# Fitting a two-helix minibinder to a Streptomyces methyltransferase

A tryptophan stands in a loop at one end of this binding site, its broad indole ring beside a stretch of alanine-rich helices edged with arginines. The target is an isoprenylcysteine carboxylmethyltransferase family protein from Streptomyces, and the sequence shown may be a single domain of it. Every structure and outcome here is a computed prediction, and none has been checked by experiment.

Target sequence: MNRTARRRRPLTRVTAAATATHAFFELAAGVGMPLASLLGPFTAASAWAVGTATAWRAGGTWPSRDDPAFAVLNGVSLAAVIAHLTGWPRRRTRLGLPWLTDCEGLGPRLMPYYNPILYVSGTAAVAALLLENESAPRRLPLLAPALVPLLVAAQRAEHRRLKAIAAARPGWWNRRLVEAGHFARHHG

Starting binder, 66 residues: SDDEELEKLIKKFFKALLDYFDSVDDLAEHVLDGDHKKTKKAAKEAAKNFKKVLKAMEKIHDFLHQ

Predicted complex (target, then binder):
């Protein structure tokens, strides 16, 4: 393999696009989005859009010597999907696969849309690690699944912060978290 | 149906996201080529496409909260 040649990585690019889509789906649903508890909705959305556009271009243009960076990207993306699927309420499909029944305040009605986005990201990440990151050390992406408990904790901590922000400073970007709190108080 | 409309809006968002990615690719090429006129034009196109991403997201938000 020529380590200086440009490399096309279509599966890594799908991982970036699907990961961005999941984050923006959360924002659109009114449950905030990753990083919004720290940066606010506009800065977080901008960071996601710019960061994933950068990953998209780099994944399609950078030489194979940079595969380790994309193995880290794909490994962390996969670990984040696993963290969602293991850290939140779920059922099993006919094939034995976990299928979220609720996540991050999205509610059960959004799960038929949210689960496919996660599965596209996770399967693209697995395929990319197998087919597109060949010059990365073979054990490098295995460290990312070790991060799953930390990612579950981080997702739960951010969800708690987002709920606190929704209670104190409600807005269009966190309104589903406000409505969920109101419903629970009236019916709980 | 409401399910068909939400699926349609999500697909439109995904397309807008990919259009934005393509315009960022175009911007990067013109920056690397040193073509200042094309760079300025591509930056405006990328900004326009980012606004379309945000608008597509807002349509999903409005649908989910109507």
């Amino acid at each position: 393999m020529n380590r200086t040649a440009r490399r096309r990585r279509p599966l890594t690019r799908v991982t970036a696009a699907a990961t961005a889509t999941h984050a923006f789906f959360e924002l659109a649903a009114g449950v905030g989005m990753p990083l919004a508890s720290l940066l606010g909705p506009f800065t977080a959305a901008s960071a996601w859009a710019v960061g994933t556009a950068t990953a998209w271009r780099a994944g399609g243009t950078w030489p194979s010597r940079d595969d380790p960076a994309f193995a880290v990207l794909n490994g962390v993306s996969l670990a984040a999907v696993i963290a969602h699927l293991t850290g939140w309420p779920r059922r099993r499909t006919r094939l034995g696969l976990p299928w979220l029944t609720d996540c991050e305040g999205l509610g059960p009605r959004l799960m038929p849309y949210y689960n496919p986005i996660l599965y596209v990201s996770g399967t693209a990440a697995v395929a990319a690690l197998l087919l597109e990151n060949e010059s990365a050390p073979r054990r490098l992406p295995l460290l990312a699944p070790a991060l799953v408990p930390l990612l579950v904790a981080a997702q739960r901590a951010e969800h708690r912060r987002l709920k606190a922000i929704a209670a104190a400073r409600p807005g269009w970007w966190n309104r589903r978290l406000v409505e969920a709190g109101h419903f629970a108080r009236h019916h709980g | 149906s409401d399910d068909e409309e939400l699926e349609k809006l999500i697909k439109k968002f995904f397309k807008a996201l990919l259009d934005y990615f393509d315009s960022v690719d175009d911007l990067a090429e013109h920056v690397l080529d040193g073509d200042h006129k094309k760079t300025k034009k591509a930056a405006k196109e990328a900004a326009k496409n980012f606004k379309k991403v945000l608008k597509a997201m807002e349509k999903i938000h409005d649908f989910l909260h109507q």

The binder's first helix runs from the target's Tyr113, past Phe24, to Trp56 and Arg57. Its second helix returns toward the loop tryptophan, Trp172. Mutations always refer to the binder, and each variant is made from and compared with the incumbent, the best design so far.

## 1. L6M

For the L6M variant, we'd expect binding to be much weaker than that of the starting design, our first incumbent. Binder Leu6, early in the first helix, rests against the target's Tyr113. With methionine there, the binder cannot be placed reliably. Both residues are hydrophobic, so leucine's branched, less flexible shape may be what matters. Leu6 stays.

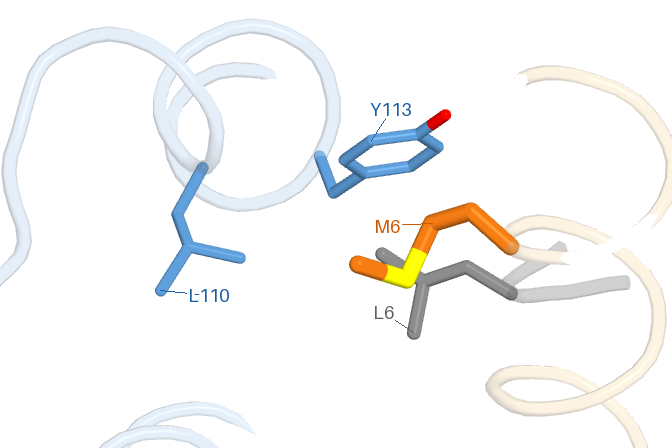
L6M beside target Leu110 and Tyr113, with the old side chain in gray, the new one in orange and target residues in blue. The close-ups each come from a single predicted structure, whose polar contacts are dashed; only those that persist from model to model count as bonds in the text.

## 2. F13V and F21I

Predicted binding after F13V and F21I is far worse than the incumbent's. In the first helix, binder Phe13 covers target Thr21 and Phe24, while binder Phe21 spans target Ala17, Thr52, Ala53 and Trp56. The variant has no dependable bound structure. Trading both rings for smaller, beta-branched side chains probably leaves gaps, although the blame cannot be divided. Neither mutation is kept.

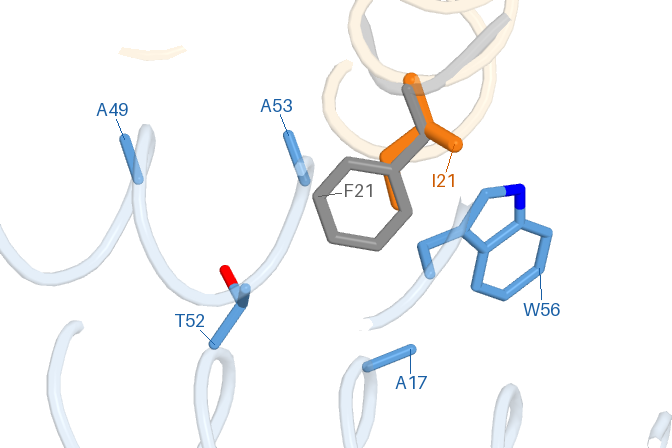
F21I near target Ala17, Thr52, Ala53 and Trp56, with the variant laid onto the earlier design's pose.

## 3. Y20R

The Y20R variant looks, in the model, like a much worse binder than the incumbent. Binder Tyr20 lies across target Ala49 and Ala53, whose small methyl groups leave room for a flat ring. Arginine brings a charge that alanines cannot compensate, which may explain why its binding position is uncertain. Tyr20 remains.

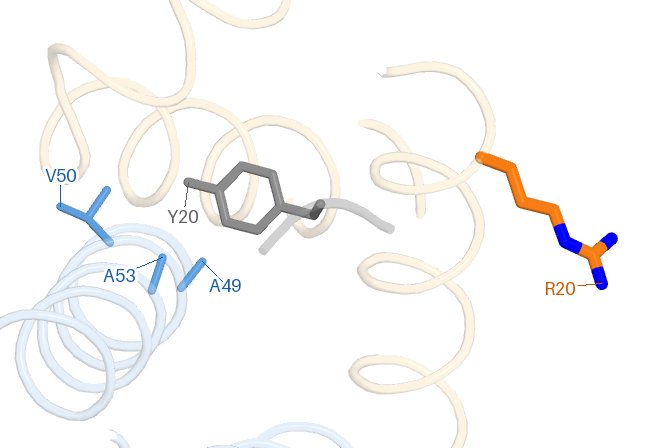
Y20R near target Ala49, Val50 and Ala53, overlaid on the earlier design's pose.

## 4. M57V

With M57V, this binder is predicted to grip the target better. Binder Met57, in the second helix, touches target Leu27, Ala28 and Trp172. Valine keeps Leu27 and Ala28 and exchanges Trp172 for Phe24, while binder Phe50 gains contact with target Ser46. A compact side chain plausibly lets the helices sit together more snugly. This variant becomes the incumbent.

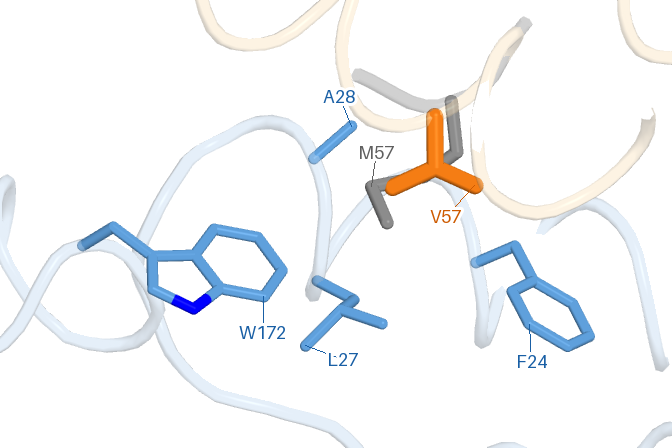
M57V among target Phe24, Leu27, Ala28 and Trp172.

## 5. F13S

For the F13S variant, we'd expect far weaker binding than the incumbent's. Serine is too short to replace the ring of binder Phe13 against target Thr21 and Phe24, and no convincing complex emerges. Position 13 seems to need substantial nonpolar bulk, so the mutation is dropped.

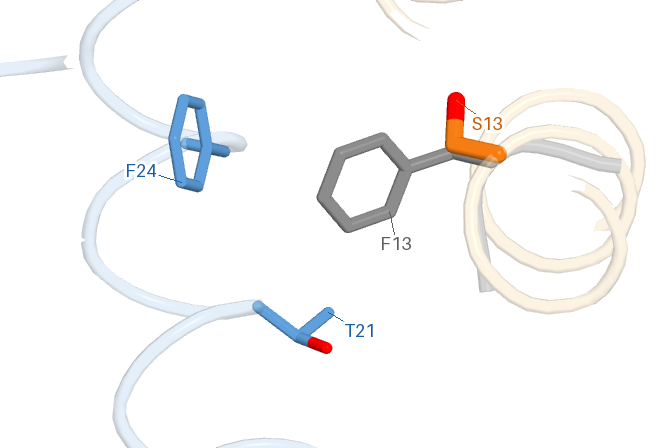
F13S beside target Thr21 and Phe24, shown on the earlier design's pose.

## 6. Y20L and D25L

Computed binding after Y20L and D25L is much worse than the incumbent's. Binder Tyr20 covers target Ala49 and Ala53, and binder Asp25, farther along the first helix, now forms a salt bridge with target Arg57, having paired with Arg13 in the starting design. The leucines remove both a ring and a charge, and either loss could explain the unresolved binding position. The incumbent stands.

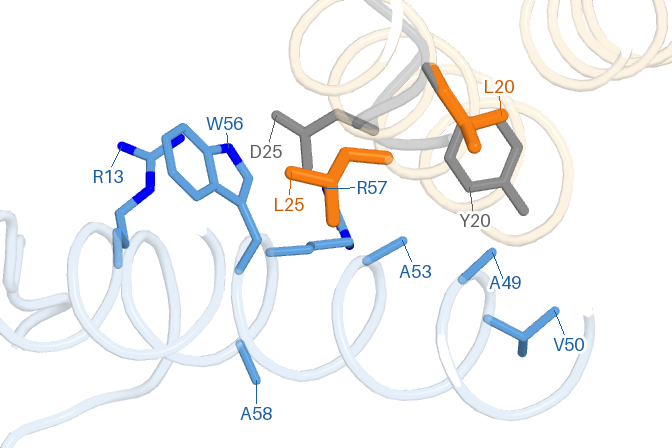
Y20L and D25L near target Arg13, Ala49, Ala53 and Arg57, overlaid on the earlier design's pose.

## 7. V57L

The V57L variant looks like a far worse binder than the incumbent in the prediction. Binder Val57 nestles among target Phe24, Leu27 and Ala28, whereas the leucine variant finds no trustworthy fit. Length alone is an unlikely cause, since methionine was accommodated. Leucine branches farther from the backbone than valine and may crowd a space that a flexible chain can thread through. Val57 stays.

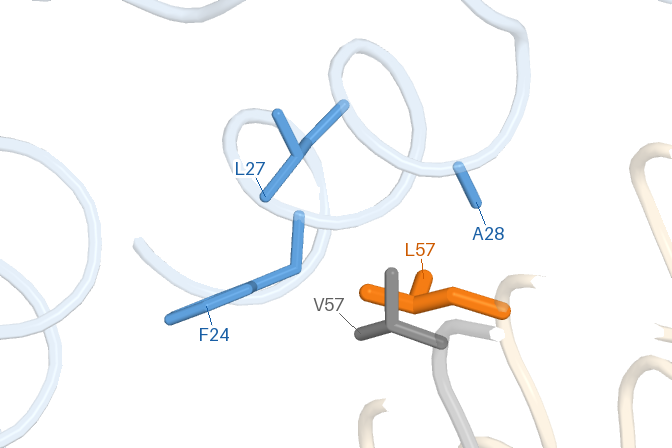
V57L beside target Phe24, Leu27 and Ala28.

## 8. I10G and V57S

With I10G and V57S, this binder is expected to grip the target much less well. Binder Ile10, in the first helix, touches target Phe25 and Tyr113, and binder Val57 meets target Phe24, Leu27 and Ala28. Glycine removes a side chain and tends to loosen helices, while serine puts a hydroxyl in nonpolar surroundings. Either could account for the lack of a reliable complex, and both are discarded.

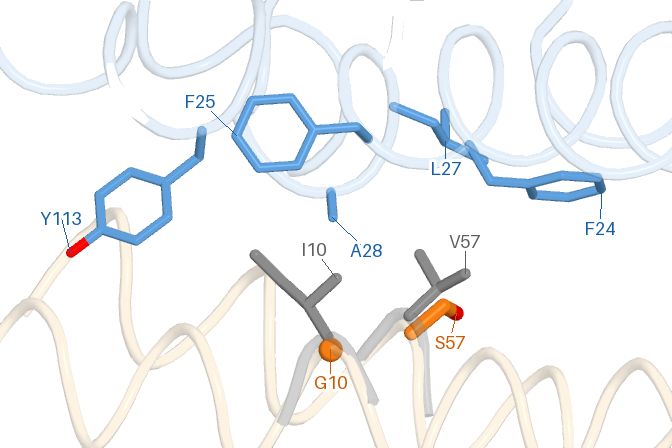
I10G and V57S near target Phe24, Phe25, Leu27, Ala28 and Tyr113, shown on the earlier design's pose.

## 9. A28V

For the A28V variant, we'd expect binding to fall far below the incumbent's. The binder's own Ala28, late in the first helix, sits against target Arg57. With valine, the binder's placement becomes doubtful. The extra methyl groups may crowd the arginine, and valine also suits a helix less well. Alanine is retained.

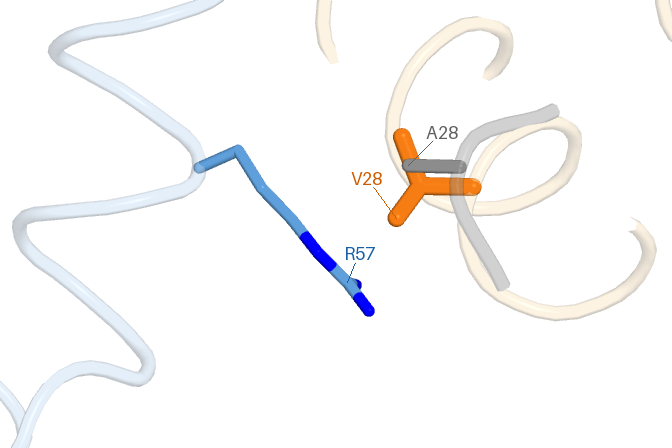
The binder's A28V beside target Arg57.

## 10. L6Q and H61F

Modelled binding after L6Q and H61F is far worse than the incumbent's. Binder Leu6 leans on target Tyr113. Binder His61, in the second helix, touches target Ala28 and Trp172 and hydrogen-bonds to the Trp172 backbone. Glutamine makes the first contact polar, and phenylalanine's side chain cannot make the hydrogen bond. No clear binding mode results, and with their effects inseparable, both mutations are dropped.

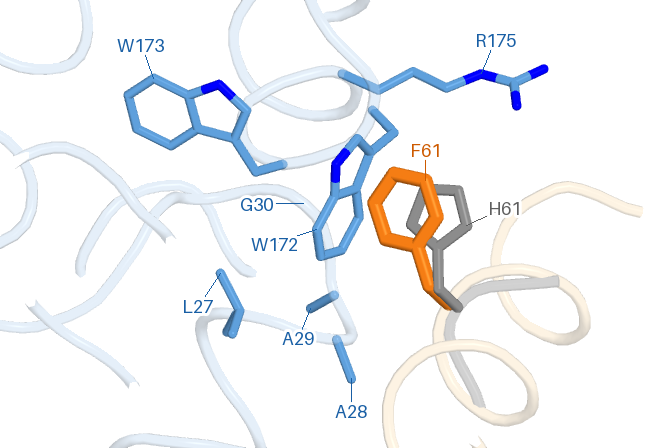
H61F near target Ala28, Trp172 and Arg175, overlaid on the earlier design's pose.

## 11. V57A

The V57A variant looks, by computation, like a much worse binder than the incumbent, and its position on the target is uncertain. Alanine probably underfills the space that binder Val57 occupies among target Phe24, Leu27 and Ala28. Together with V57L, this suggests a narrow tolerance for size and shape. Valine stays.

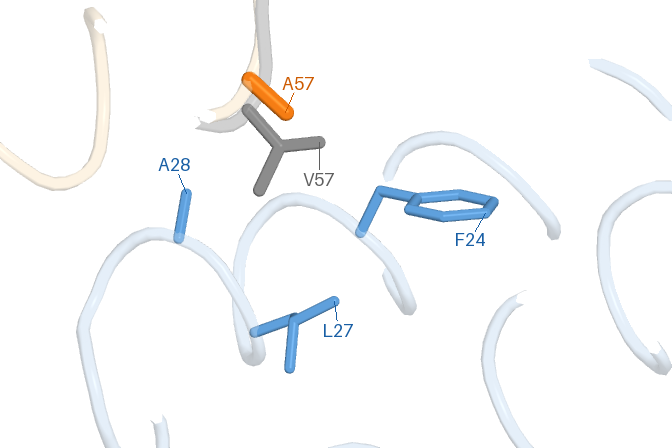
V57A beside target Phe24, Leu27 and Ala28, shown on the earlier design's pose.

## 12. H61N

With H61N, this binder is predicted to grip the target far better. Like the histidine it replaces, binder Asn61 touches target Ala28 and hydrogen-bonds to the Trp172 backbone. It gives up packing against Trp172 but adds hydrogen bonds to the target's Ala28 backbone and Arg175. Binder Phe50 also reaches target Ala45.

A small amide can donate and accept hydrogen bonds at once, which likely suits this cluster of polar groups better than a ring does. The variant becomes the incumbent.

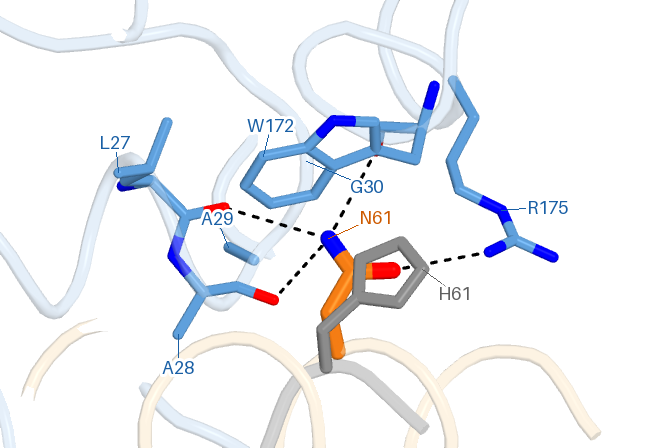
H61N among target Leu27, Ala28, Trp172 and Arg175.

## 13. D25W

For the D25W variant, we'd expect much weaker binding than the incumbent's. Binder Trp25 spreads over target Arg13, Arg57, Gly60 and Thr61, but the aspartate's salt bridge to Arg57 is gone. Binder Glu29 also loses its bridge to that arginine, and binder Leu18 leaves target Trp56. New contacts with target Thr21 and Phe24 apparently do not compensate, suggesting that charge pairing matters more here than added surface. Asp25 stays.

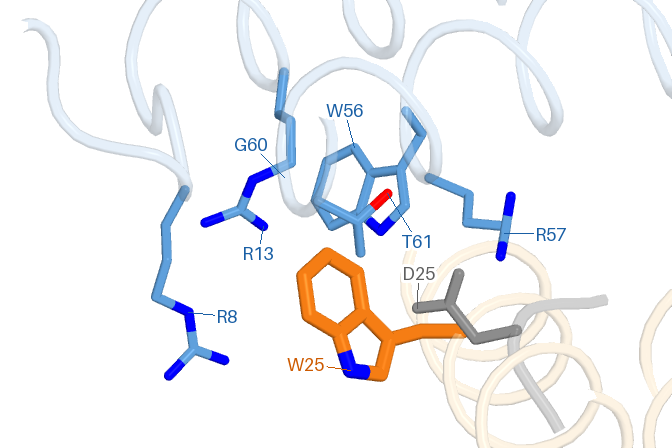
D25W near target Arg13, Arg57, Gly60 and Thr61.

## 14. D25V

Predicted binding after D25V is far worse than the incumbent's. Binder Val25 still touches target Arg57 but cannot pair with its charge. Binder Glu29 again loses that arginine, and binder Phe50 slips away from target Ala45. Since small and large replacements both fare poorly, the missing carboxylate is the likeliest cause. The mutation is discarded.

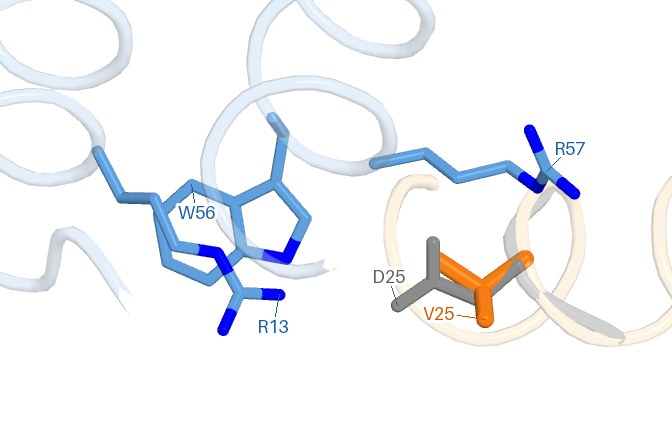
D25V near target Arg13, Trp56 and Arg57.

## 15. I10L and V57Y

The variant with I10L and V57Y looks like a much worse binder than the incumbent in the model, with no settled bound arrangement. Leucine alters the branching of binder Ile10 against target Tyr113. Tyrosine puts a large ring where binder Val57 fits among target Phe24, Leu27 and Ala28. Crowding at position 57 would agree with the earlier variants, but I10L may contribute too. Neither is kept.

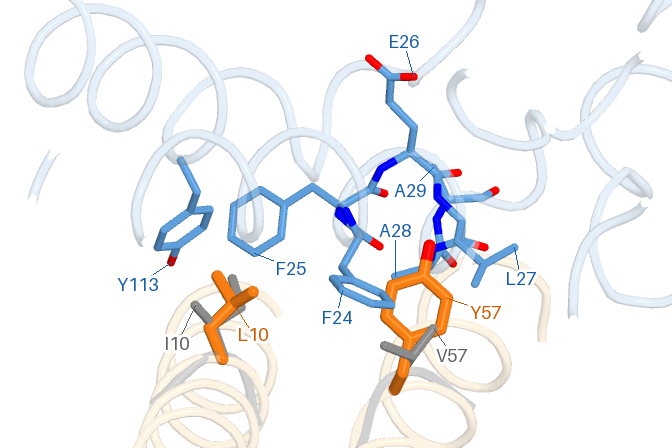
I10L and V57Y near target Phe24, Leu27, Ala28 and Tyr113, overlaid on the earlier design's pose.

## 16. E29T and E58M

With E29T and E58M, this binder is expected to grip the target better. Binder Thr29 replaces glutamate's salt bridge to target Arg57 with a hydrogen bond. In the second helix, binder Glu58 has no steady target partner, whereas Met58 lies against target Trp172, a natural match for its pliable, nonpolar chain.

Binder Asn61 now also touches Trp172, the backbone of binder Asp25 hydrogen-bonds to Arg57, and binder Phe14 meets target Thr21. Neither mutation can be credited alone, and both pass into the new incumbent.

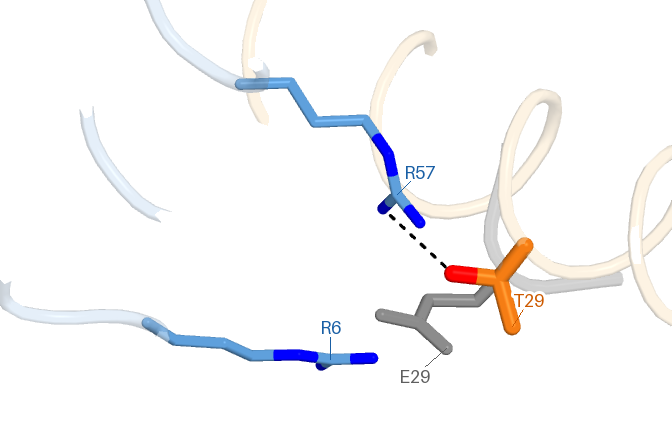
E29T near target Arg6 and Arg57.

## 17. F13L and L17I

For the variant with F13L and L17I, we'd expect stronger binding than the incumbent's. Binder Phe13 touches target Thr21, Phe24 and Phe25, and leucine keeps only Phe24. One helical turn away, binder Leu17 merely grazes target Ala17 and Thr21, whereas isoleucine settles against Ala20, Thr21 and Phe24.

Elsewhere, binder Asp3 gains a salt bridge to target Arg109 and a hydrogen bond to Tyr113, and binder Phe21 reaches target Ala16. Binder Leu6 loses target Arg109, binder Phe14 loses target Thr21, and binder Asn61 loses a hydrogen bond to the target's Leu27 backbone. The two mutations may share the hydrophobic surface more effectively, though neither is tried alone. Both join the incumbent.

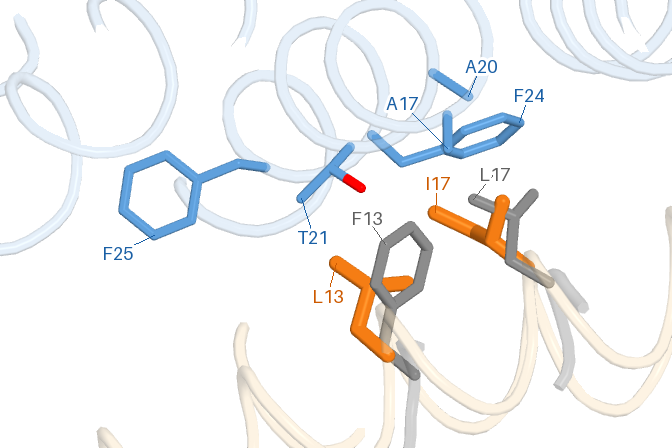
F13L and L17I against target Ala17, Ala20, Thr21, Phe24 and Phe25.

## 18. I10Y and D25Q

Computed binding after I10Y and D25Q is much worse than the incumbent's. Binder Ile10 fits against target Phe25 and Tyr113, and binder Asp25 now forms salt bridges with target Arg7 and Arg57. Tyrosine may be too bulky, and glutamine, though polar, lacks the charge. Either might explain why the binder cannot be located with confidence. The incumbent stands.

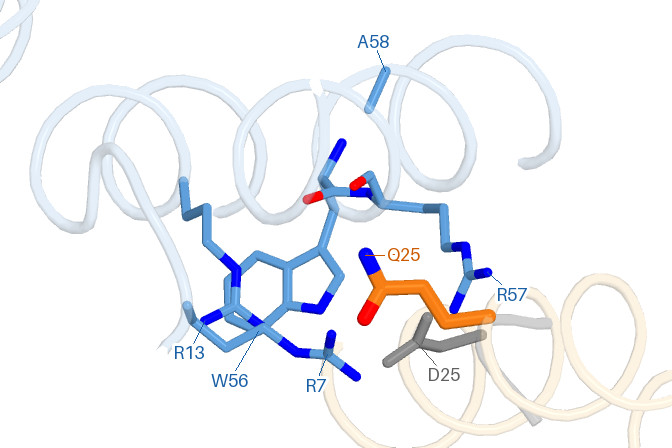
I10Y and D25Q, with the variant laid onto the earlier design's pose and target Arg7, Arg13, Trp56 and Arg57 drawn.

## The resulting design

The best design overall is variant 17, carrying F13L, L17I, E29T, M57V, E58M and H61N. It is predicted to bind far better than the starting design, and its interface is modelled with confidence.

Final sequence: SDDEELEKLIKKLFKAILDYFDSVDDLATHVLDGDHKKTKKAAKEAAKNFKKVLKAVMKINDFLHQ

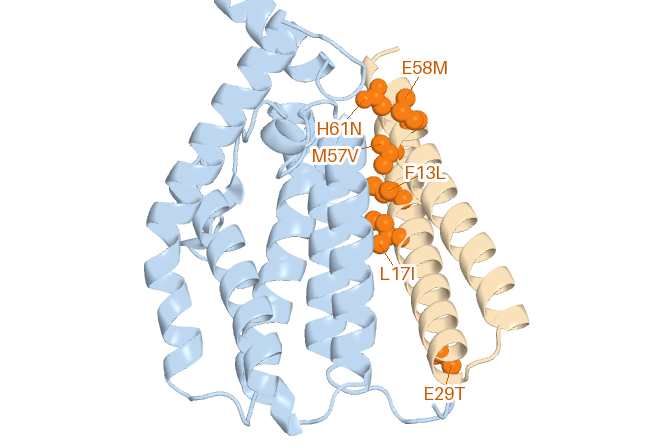
The whole final complex, with the target in pale blue, the binder in pale orange and side chains that differ from the start as orange spheres.

## What this target wants

The predictions favor a closely fitted hydrophobic center. Around target Phe24, the binder does best with valine at 57 and with leucine at 13 paired with isoleucine at 17. Binder Tyr20 and Phe21 cover the target's alanine-rich surface, while binder Leu6 and Ile10 meet target Tyr113.

At the edges, the models favor specific polar partners: binder Asn61 for target Arg175 and the backbone of Ala28 and Trp172, and binder Asp25 for the target's arginines. Binder Thr29 at target Arg57 and binder Met58 at target Trp172 are supported as a pair.

In the binder, the predictions argue against removing the charge at 25, putting arginine at 20 or serine at 13, and enlarging Ala28. Even conservative swaps, such as methionine at 6 or leucine or alanine at 57, fare poorly, so a nonpolar side chain here seems to need a matching shape as well.